# Nanobody swaps against a phage HTH_XRE domain protein

The target was an HTH_XRE domain-containing protein from an uncultured Caudovirales phage. The site combined several strands with neighboring loops and offered both charged and nonpolar side chains.

Target sequence: MSTINADKRRKALEKWLEDHGHSPYSAAKAAGFAPAAIYNFLSGTSDSLSSRVLEKLAAMANSSVDAILTGSQPHGVIAITSRVGGSGKMFPVDEDEKLTIARPPGVSANEEIAAAIVDGDGLHPIPSGWAVFYRVKPEPASALLGQMAVVRYSGGGERPVIRTIRRGGEPDTFSLQAFGGALIEDVEIVACHRVVAFSQPT

Starting nanobody (VHH): EVQLQASGGGLVQAGGSLRLSCAASRSISSFAYMGWYRQAPGKQRELVASIYGVGVKNYPDSVKGRFAISRDNAENTVYLQMNSLKPEDTAVYYCNTEDYAVRQFWGQGTQVTVSS

The two are predicted to dock like this:
């Protein structure tokens, strides 16, 4: 590894630590290795950081070795992979459309989120052209009562919808409320995903 | 990136059976939706079977009772069991998946030909 590549990786590690709220000392303590390993690398005493240390850092922060070594941030950009049309119904975007958006501040760096672009009035008062961010990991519908979510439900076809989840009138059912669409009553939710943010693309 | 490998097509006489397989390059537990579509020459691609979540399955009336979709999470494979095949089932069959970010992935087709 050349000295130029090592200096680049030092800057990447420093940025990665800052983004994850750690000093070199606190990261070493949390990840379970001797602090000297990080300090020797950052000071230039060593030009490399072992794969074992890198894997421990990545595991500690639910991150990857590639993110550490490249300085890729959880606060970078994410792809817009879907669009929200009428009645909150979601559709995949064309694979040739490589739209991205800044990851919203205030969402944990360790959370995997996805972005959809609003195309139309189905999420009024959220304007057309804004992005909606939601967790990729599904959650129990009972944990999302009163929350906006991306929802797949039995009998709802192939397209998920963005709706506010309400308790249904029948046991183990839910009603899906929209701002501008018809109420979907008393459905079985197959999967739902918390909406965590909205933003306008720049 | 997700790659899907569809296989199991072939030539079969009317009344026969075939089992199609769709092997995924990553865990199929990470997909929200998996489905089989078919396209006959000069016709639009049409849904044949789909499976959501832990087991909700859908079929159009044209194949209901004859076709069964299933999945094996340990093998990362989705199957389409096709029974009582008719000449009108002749088509190229495609599998597809959709992940929780609403990204779709398609396999290459496998030809099914049902002779009279």
């Amino acid at each position: 590894m050349s000295t130029i590549n090592a200096d680049k990786r030092r800057k990447a590690l420093e940025k990665w630590l800052e983004d994850h709220g750690h000093s070199p000392y606190s990261a070493a303590k949390a990840a379970g290795f001797a602090p000297a390993a990080i300090y020797n690398f950052l000071s230039g005493t060593s030009d490399s950081l072992s794969s074992r240390v890198l894997e421990k850092l990545a595991a500690m922060a639910n991150s990857s070795v590639d993110a550490i070594l490249t300085g890729s941030q959880p606060h970078g950009v994410i792809a817009i992979t879907s669009r929200v049309g009428g009645s909150g119904k979601m559709f995949p975007v064309d694979e040739d459309e490589k739209l991205t958006i800044a990851r919203p501040p205030g969402v944990s760096a360790n959370e995997e989120i996805a972005a959809a672009i609003v195309d139309g009035d189905g999420l009024h008062p959220i304007p057309s052209g804004w992005a909606v961010f939601y967790r990729v990991k599904p959650e129990p519908a009972s944990a999302l009562l009163g929350q906006m979510a991306v929802v797949r439900y039995s009998g709802g076809g192939e397209r998920p919808v963005i709706r506010t989840i309400r308790r249904g009138g029948e046991p183990d059912t839910f009603s899906l409320q929209a701002f501008g669409g018809a109420l979907i009553e008393d459905v079985e939710i197959v999967a739902c995903h918390r909406v965590v943010a909205f933003s306008q693309p720049t | 990136e997700v790659q899907l490998q569809a296989s199991g097509g072939g030539l079969v006489q009317a009344g026969g059976s075939l089992r199609l397989s769709c092997a995924a390059s990553r865990s199929i537990s990470s997909f929200a939706y998996m489905g089989w579509y078919r396209q006959a020459p000069g016709k639009q691609r049409e849904l044949v079977a789909s499976i959501y979540g832990v087991g909700v399955k859908n079929y159009p009336d044209s194949v209901k009772g004859r076709f069964a979709i299933s999945r094996d999470n340990a093998e990362n494979t989705v199957y389409l069991q096709m029974n009582s095949l008719k000449p009108e089932d002749t088509a190229v069959y495609y599998c597809n998946t959709e992940d929780y970010a609403v990204r779709q992935f398609w396999g290459q087709g496998t030809q099914v030909t049902v002779s009279s």

All structures and binding effects were predicted from modelled interfaces, not measured. Numbering runs sequentially along each chain rather than following an antibody scheme. Each trial made one swap in the nanobody and was compared with the parent, the best design up to that point.

## Val56→Pro

Val56 in CDR2 only grazed the target's Ser154 and Val190. Proline was expected to leave the complex about as strong as before. It rested against Val190, and binder Tyr100 picked up target Pro138, but neither contact brought a clear benefit. The parent stayed.

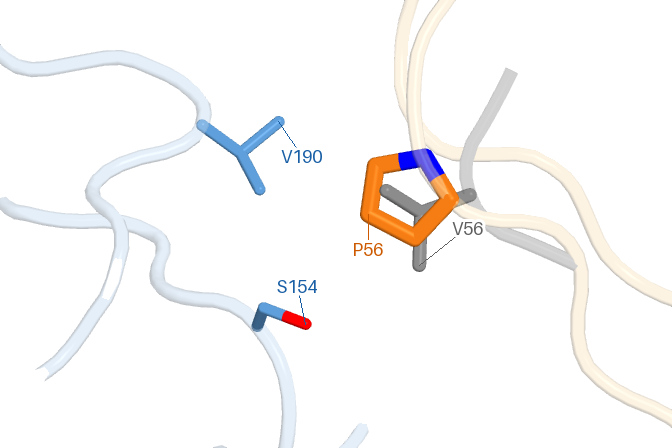
Val56→Pro beside target Ser154 and Val190, with the old side chain gray, the new one orange and target residues blue. Throughout, dashed lines are the polar contacts of just the one model drawn; only those that persist from model to model count as bonds in the text.

## Tyr33→Thr

Tyr33 in CDR1 lay against the target's Glu158 and hydrogen-bonded to it. The variant's affinity probably stayed level, and the parent was retained. Threonine merely brushed target Arg152, while binder Ser50 formed a hydrogen bond to Glu158, which may have offset the loss.

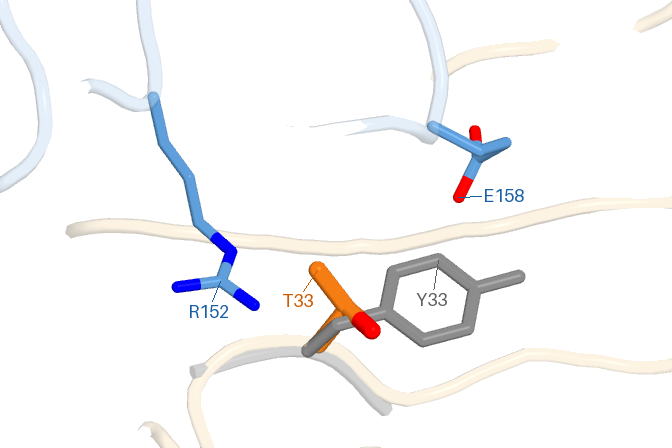
Tyr33→Thr with target Arg152 and Glu158.

## Glu98→Asp

Glu98 in CDR3 formed salt bridges with the target's Arg152 and Arg159. The prediction for aspartate was a steep drop in binding, and the swap was discarded. No reliable pose emerged. Aspartate keeps the charge but is one carbon shorter, so it may have failed to reach both arginines.

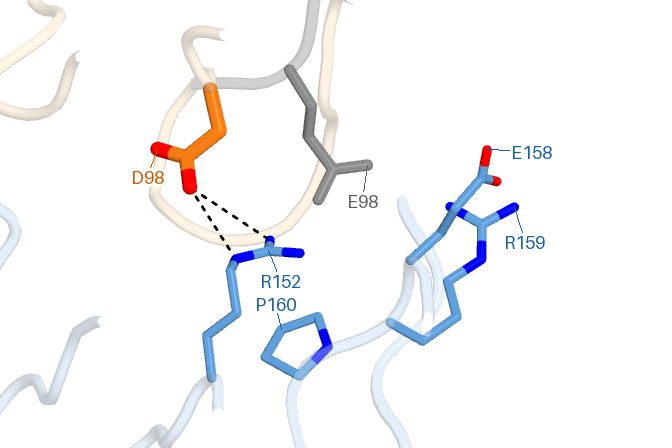
Glu98→Asp with target Arg152, Glu158, Arg159 and Pro160.

## Ala101→Leu

Ala101 in CDR3 hydrogen-bonded through its backbone to the target's Thr81. With leucine there, predicted affinity fell sharply, so alanine stayed. The variant could not be placed with confidence. Leucine can make the same backbone bond, which suggests that its bulk was the difficulty.

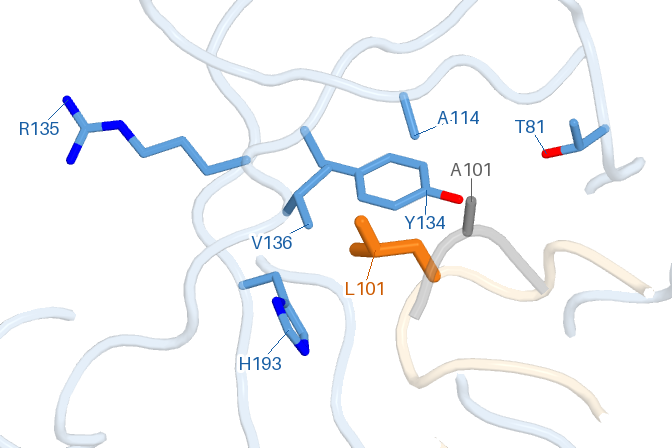
Ala101→Leu among target Thr81, Ala114, Tyr134, Arg135, Val136 and His193.

## Tyr33→Arg

Tyr33, the CDR1 residue that packed and hydrogen-bonded against target Glu158, was changed to arginine. This variant was predicted to bind more strongly and became the parent.

Arg33 sat near the like charges of target Arg152 and Arg159. Binder Tyr37 gained packing against Glu158, and binder Tyr52 against Arg152. Meanwhile, Tyr52 lost its bond to the Glu158 backbone, binder Tyr100 lost its backbone bond to target Tyr134, and binder Val102 left target Phe91. These contacts did not readily explain the gain, although attraction to the acidic Glu158, which threonine could not offer, may have contributed.

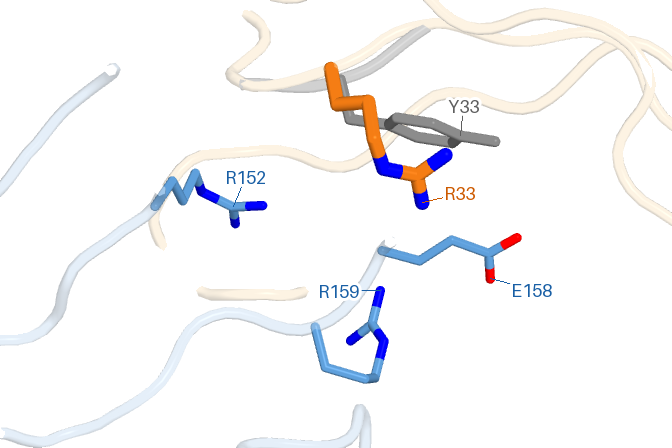
Tyr33→Arg with target Arg152, Glu158 and Arg159.

## Gln104→Asp

Gln104 in CDR3 rested on the target's Pro92. The computed change in binding with aspartate was a decrease, so glutamine was kept. Yet Asp104 still touched Pro92 and added a salt bridge to target Arg159, and binder Val102 regained Phe91. The contacts left the decline unexplained; perhaps stripping water from the new charge cost more than the bridge returned.

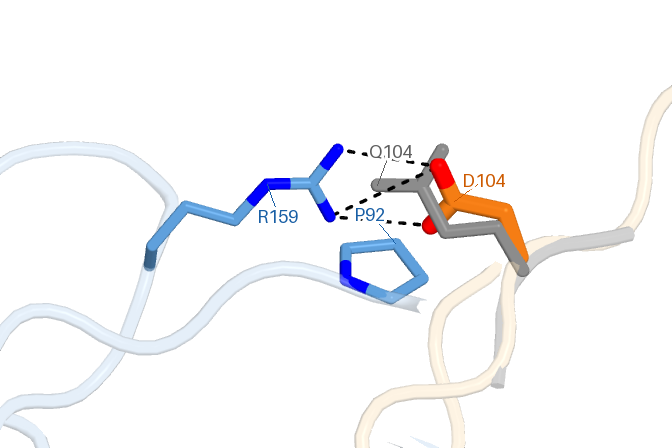
Gln104→Asp with target Pro92 and Arg159.

## Glu98→Gln

Glu98, paired with target Arg152 and Arg159, was replaced by its neutral amide counterpart. The swap was expected to weaken the complex greatly and was not kept. Gln98 hydrogen-bonded to Arg152 and the backbone of target Glu158, but both salt bridges were gone. Binder Arg33 also moved away from Arg159, and binder Tyr37 stopped packing on Glu158. Taken with the aspartate trial, this suggested that the position needed both charge and length.

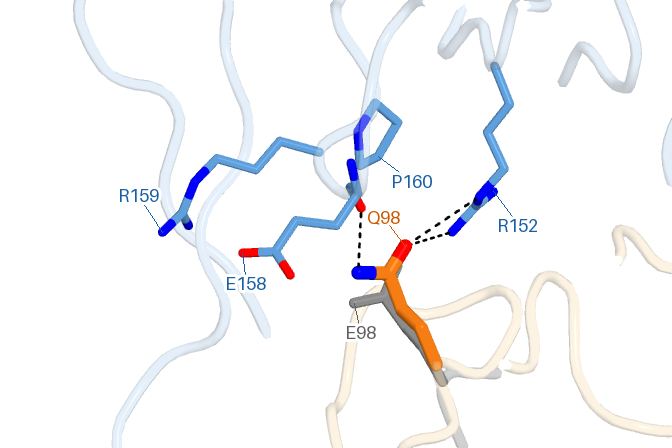
Glu98→Gln with target Arg152, Glu158, Arg159 and Pro160.

## Glu98→Tyr

Here the glutamate bridging target Arg152 and Arg159 gave way to an aromatic ring. Affinity probably sank far below the parent's, and Glu98 remained. Modelling found no dependable pose. Aromatic rings can stack against arginine, but a bulky, neutral side chain apparently could not stand in for this carboxylate.

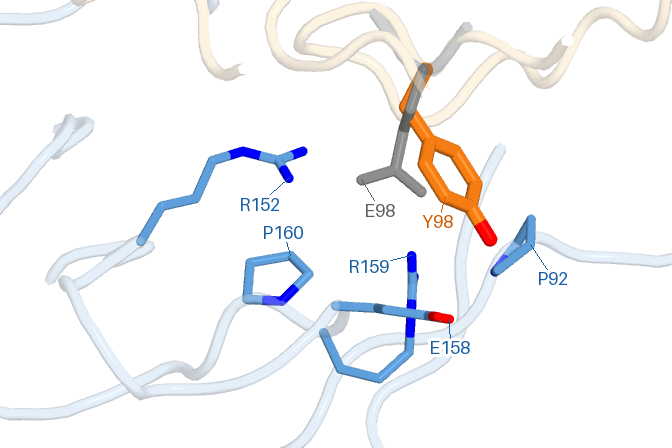
Glu98→Tyr laid onto the parent's pose, with target Pro92, Arg152, Glu158, Arg159 and Pro160.

## Arg103→Glu

Arg103 in CDR3 leaned on the target's Thr81. Binding with glutamate was predicted to be far weaker, and the parent stood. The variant had no trustworthy pose, and the old contact with a neutral threonine did little to explain so large a loss. The charge reversal may have disturbed the loop's shape or its wider electrostatics.

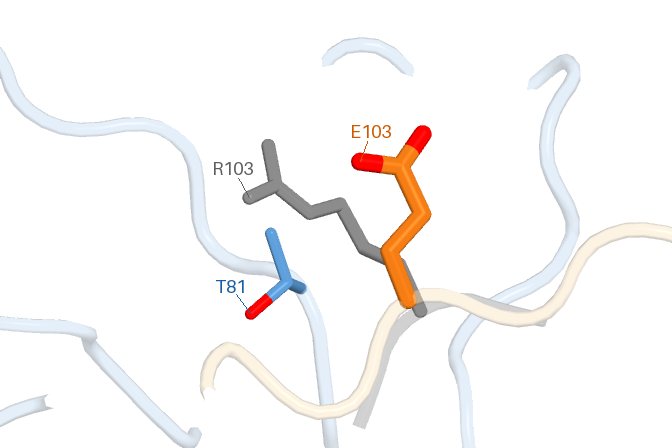
Arg103→Glu laid onto the parent's pose, with target Thr81.

## Val56→Thr

In this parent, Val56 of CDR2 packed against the target's Val190. With threonine, predicted affinity held steady, and the swap was not adopted. Thr56 kept that contact, while binder Tyr100 recovered its backbone bond to target Tyr134 and binder Val102 returned to target Phe91. As with proline, a compact side chain seemed sufficient.

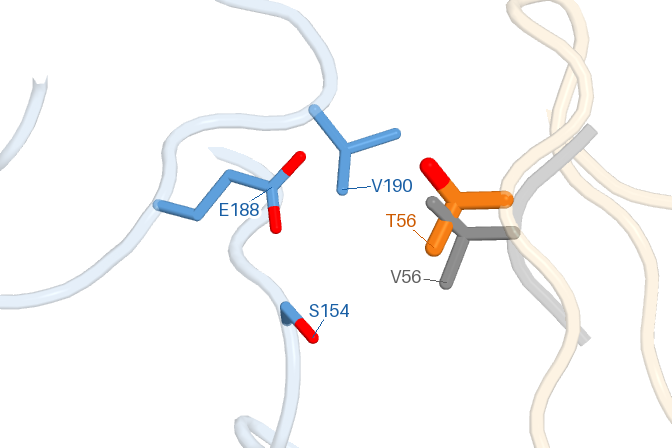
Val56→Thr with target Ser154, Glu188 and Val190.

## Val54→Thr

Val54 in CDR2 also lay against target Val190. The threonine variant was modelled as binding about as strongly as the parent, which stayed. Thr54 preserved the contact, probably because it shares valine's branched shape, though binder Tyr52 lost its packing on target Arg152.

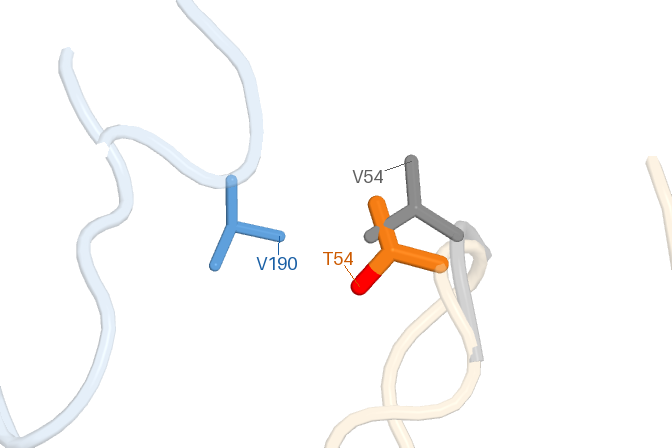
Val54→Thr beside target Val190.

## Val54→Ser

Val54, in contact with target Val190, was shortened to serine. Computed binding showed essentially no change, and valine was retained. Ser54 made only glancing contact with Val190, suggesting that packing from this position contributed little.

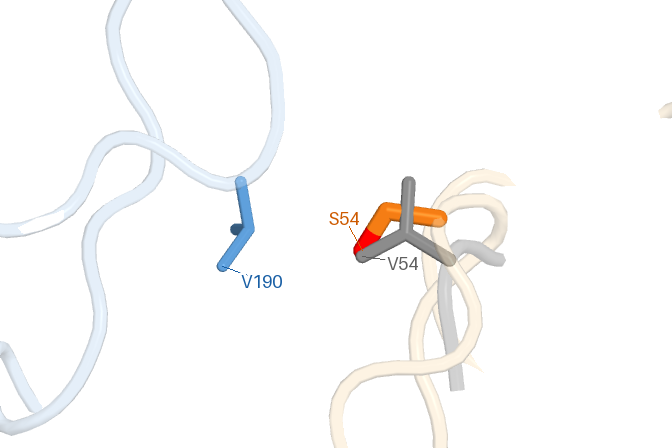
Val54→Ser beside target Val190.

## Ala32→Gly

Ala32 in CDR1 set its methyl group against the target's Arg152. Glycine was expected to weaken the complex severely and was dropped.

Gly32 had no lasting contact with the target. Binder Tyr37 lost its packing on target Glu158, and binder Tyr52 its bond to the backbone of target Gly157. A new salt bridge from binder Arg33 to Glu158 and a restored backbone bond from binder Tyr100 to target Tyr134 did not compensate. The methyl may have braced Arg152, and glycine may also have loosened CDR1.

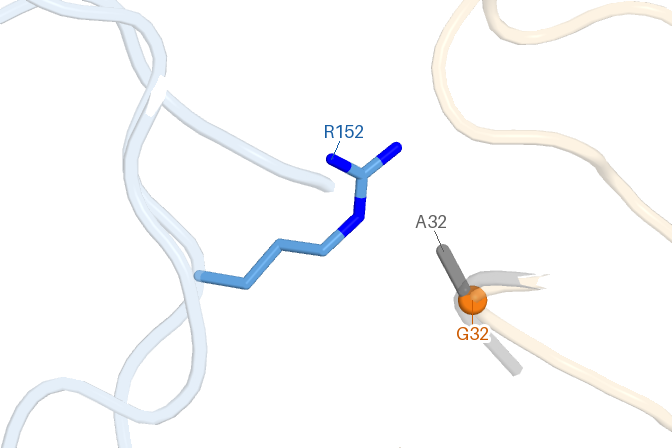
Ala32→Gly beside target Arg152.

## Tyr52→Phe

Tyr52 in CDR2 packed against target Arg152 and Val190 and hydrogen-bonded to the backbone of target Gly157. With phenylalanine, affinity probably rose, and the variant became the parent.

Phe52 kept both packing contacts without the hydrogen bond. Target Glu158 lost its packing and hydrogen bond with binder Tyr37, but gained a salt bridge to binder Arg33 and a hydrogen bond from binder Ser50. Binder Tyr100 regained its backbone bond to target Tyr134. The ring seemed to be the useful part, and removing the hydroxyl may have let the adjacent target loop settle more favorably.

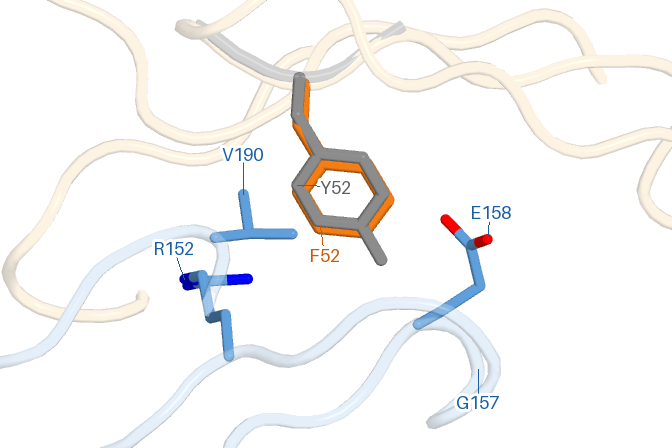
Tyr52→Phe with target Arg152, Gly157, Glu158 and Val190.

## Val54→Asn

Val54, still resting on target Val190, was exchanged for a polar amide. The prediction was for flat binding, so the parent stayed. Asn54 touched Val190, while binder Val56 lost its contact there. Along with threonine and serine, this pointed to a position tolerant of small polar residues.

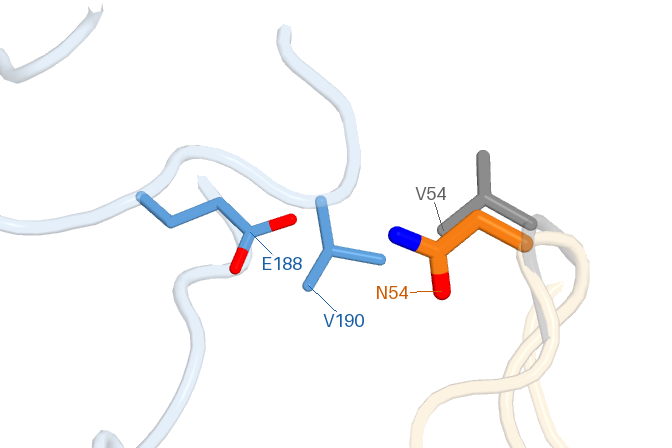
Val54→Asn with target Glu188 and Val190.

## Tyr100→Arg

Tyr100 in CDR3 packed against target Pro138 and His193, and its backbone hydrogen-bonded to target Tyr134. With arginine, predicted affinity fell steeply, and tyrosine was kept.

Arg100 touched target Val136 and His193 but lost Pro138 and the backbone bond. Binder Phe52 and Val54 both left target Val190, Phe52 gained contact with target Glu158, and binder Arg33 drew away from target Arg152. A flexible, charged chain probably fitted this patch less well than a flat ring, shifting the wider interface.

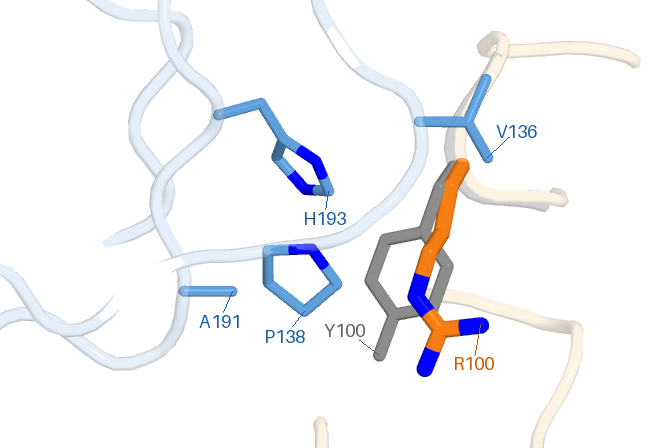
Tyr100→Arg with target Val136, Pro138, Ala191 and His193.

## The resulting design

The best design carried Tyr33→Arg/Tyr52→Phe. It was predicted to bind far better than the starting nanobody, with a confidently modelled interface.

Final sequence: EVQLQASGGGLVQAGGSLRLSCAASRSISSFARMGWYRQAPGKQRELVASIFGVGVKNYPDSVKGRFAISRDNAENTVYLQMNSLKPEDTAVYYCNTEDYAVRQFWGQGTQVTVSS

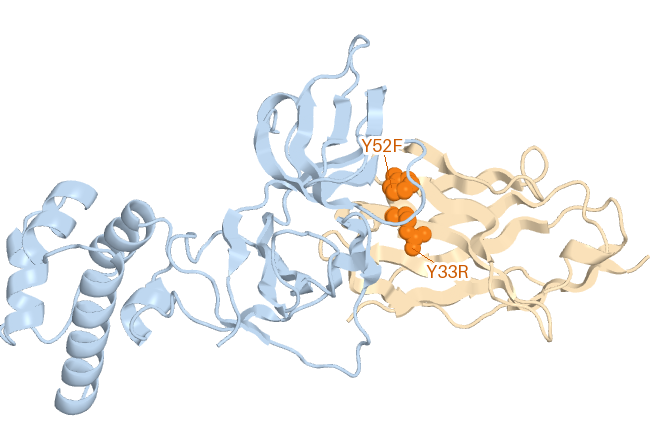
The whole final complex, with the target pale blue, the binder pale orange and the side chains that differ from the start as orange spheres.

## What the target wants from a binder

The predictions favored a glutamate at binder position 98, with the charge and reach to pair with target Arg152 and Arg159. Around it, they favored alanine at 32 against Arg152, arginine at 33 near target Glu158, and phenylalanine at 52 across Arg152 and target Val190.

Along the rest of CDR3, they favored tyrosine at 100 against target Pro138 and His193, a small residue at 101 and arginine at 103 beside target Thr81, and neutral glutamine at 104 on target Pro92. Binder Val102 also lay against target Ser82, Phe91 and Pro92, but was never varied. Positions 54 and 56 accepted every compact replacement tried, without clear gain.

The changes to avoid, by these predictions, were shortening or neutralizing Glu98, glycine at 32, arginine at 100, bulk at 101, and acidic residues at 103 or 104. An added salt bridge or hydrogen bond did not by itself mean stronger predicted binding.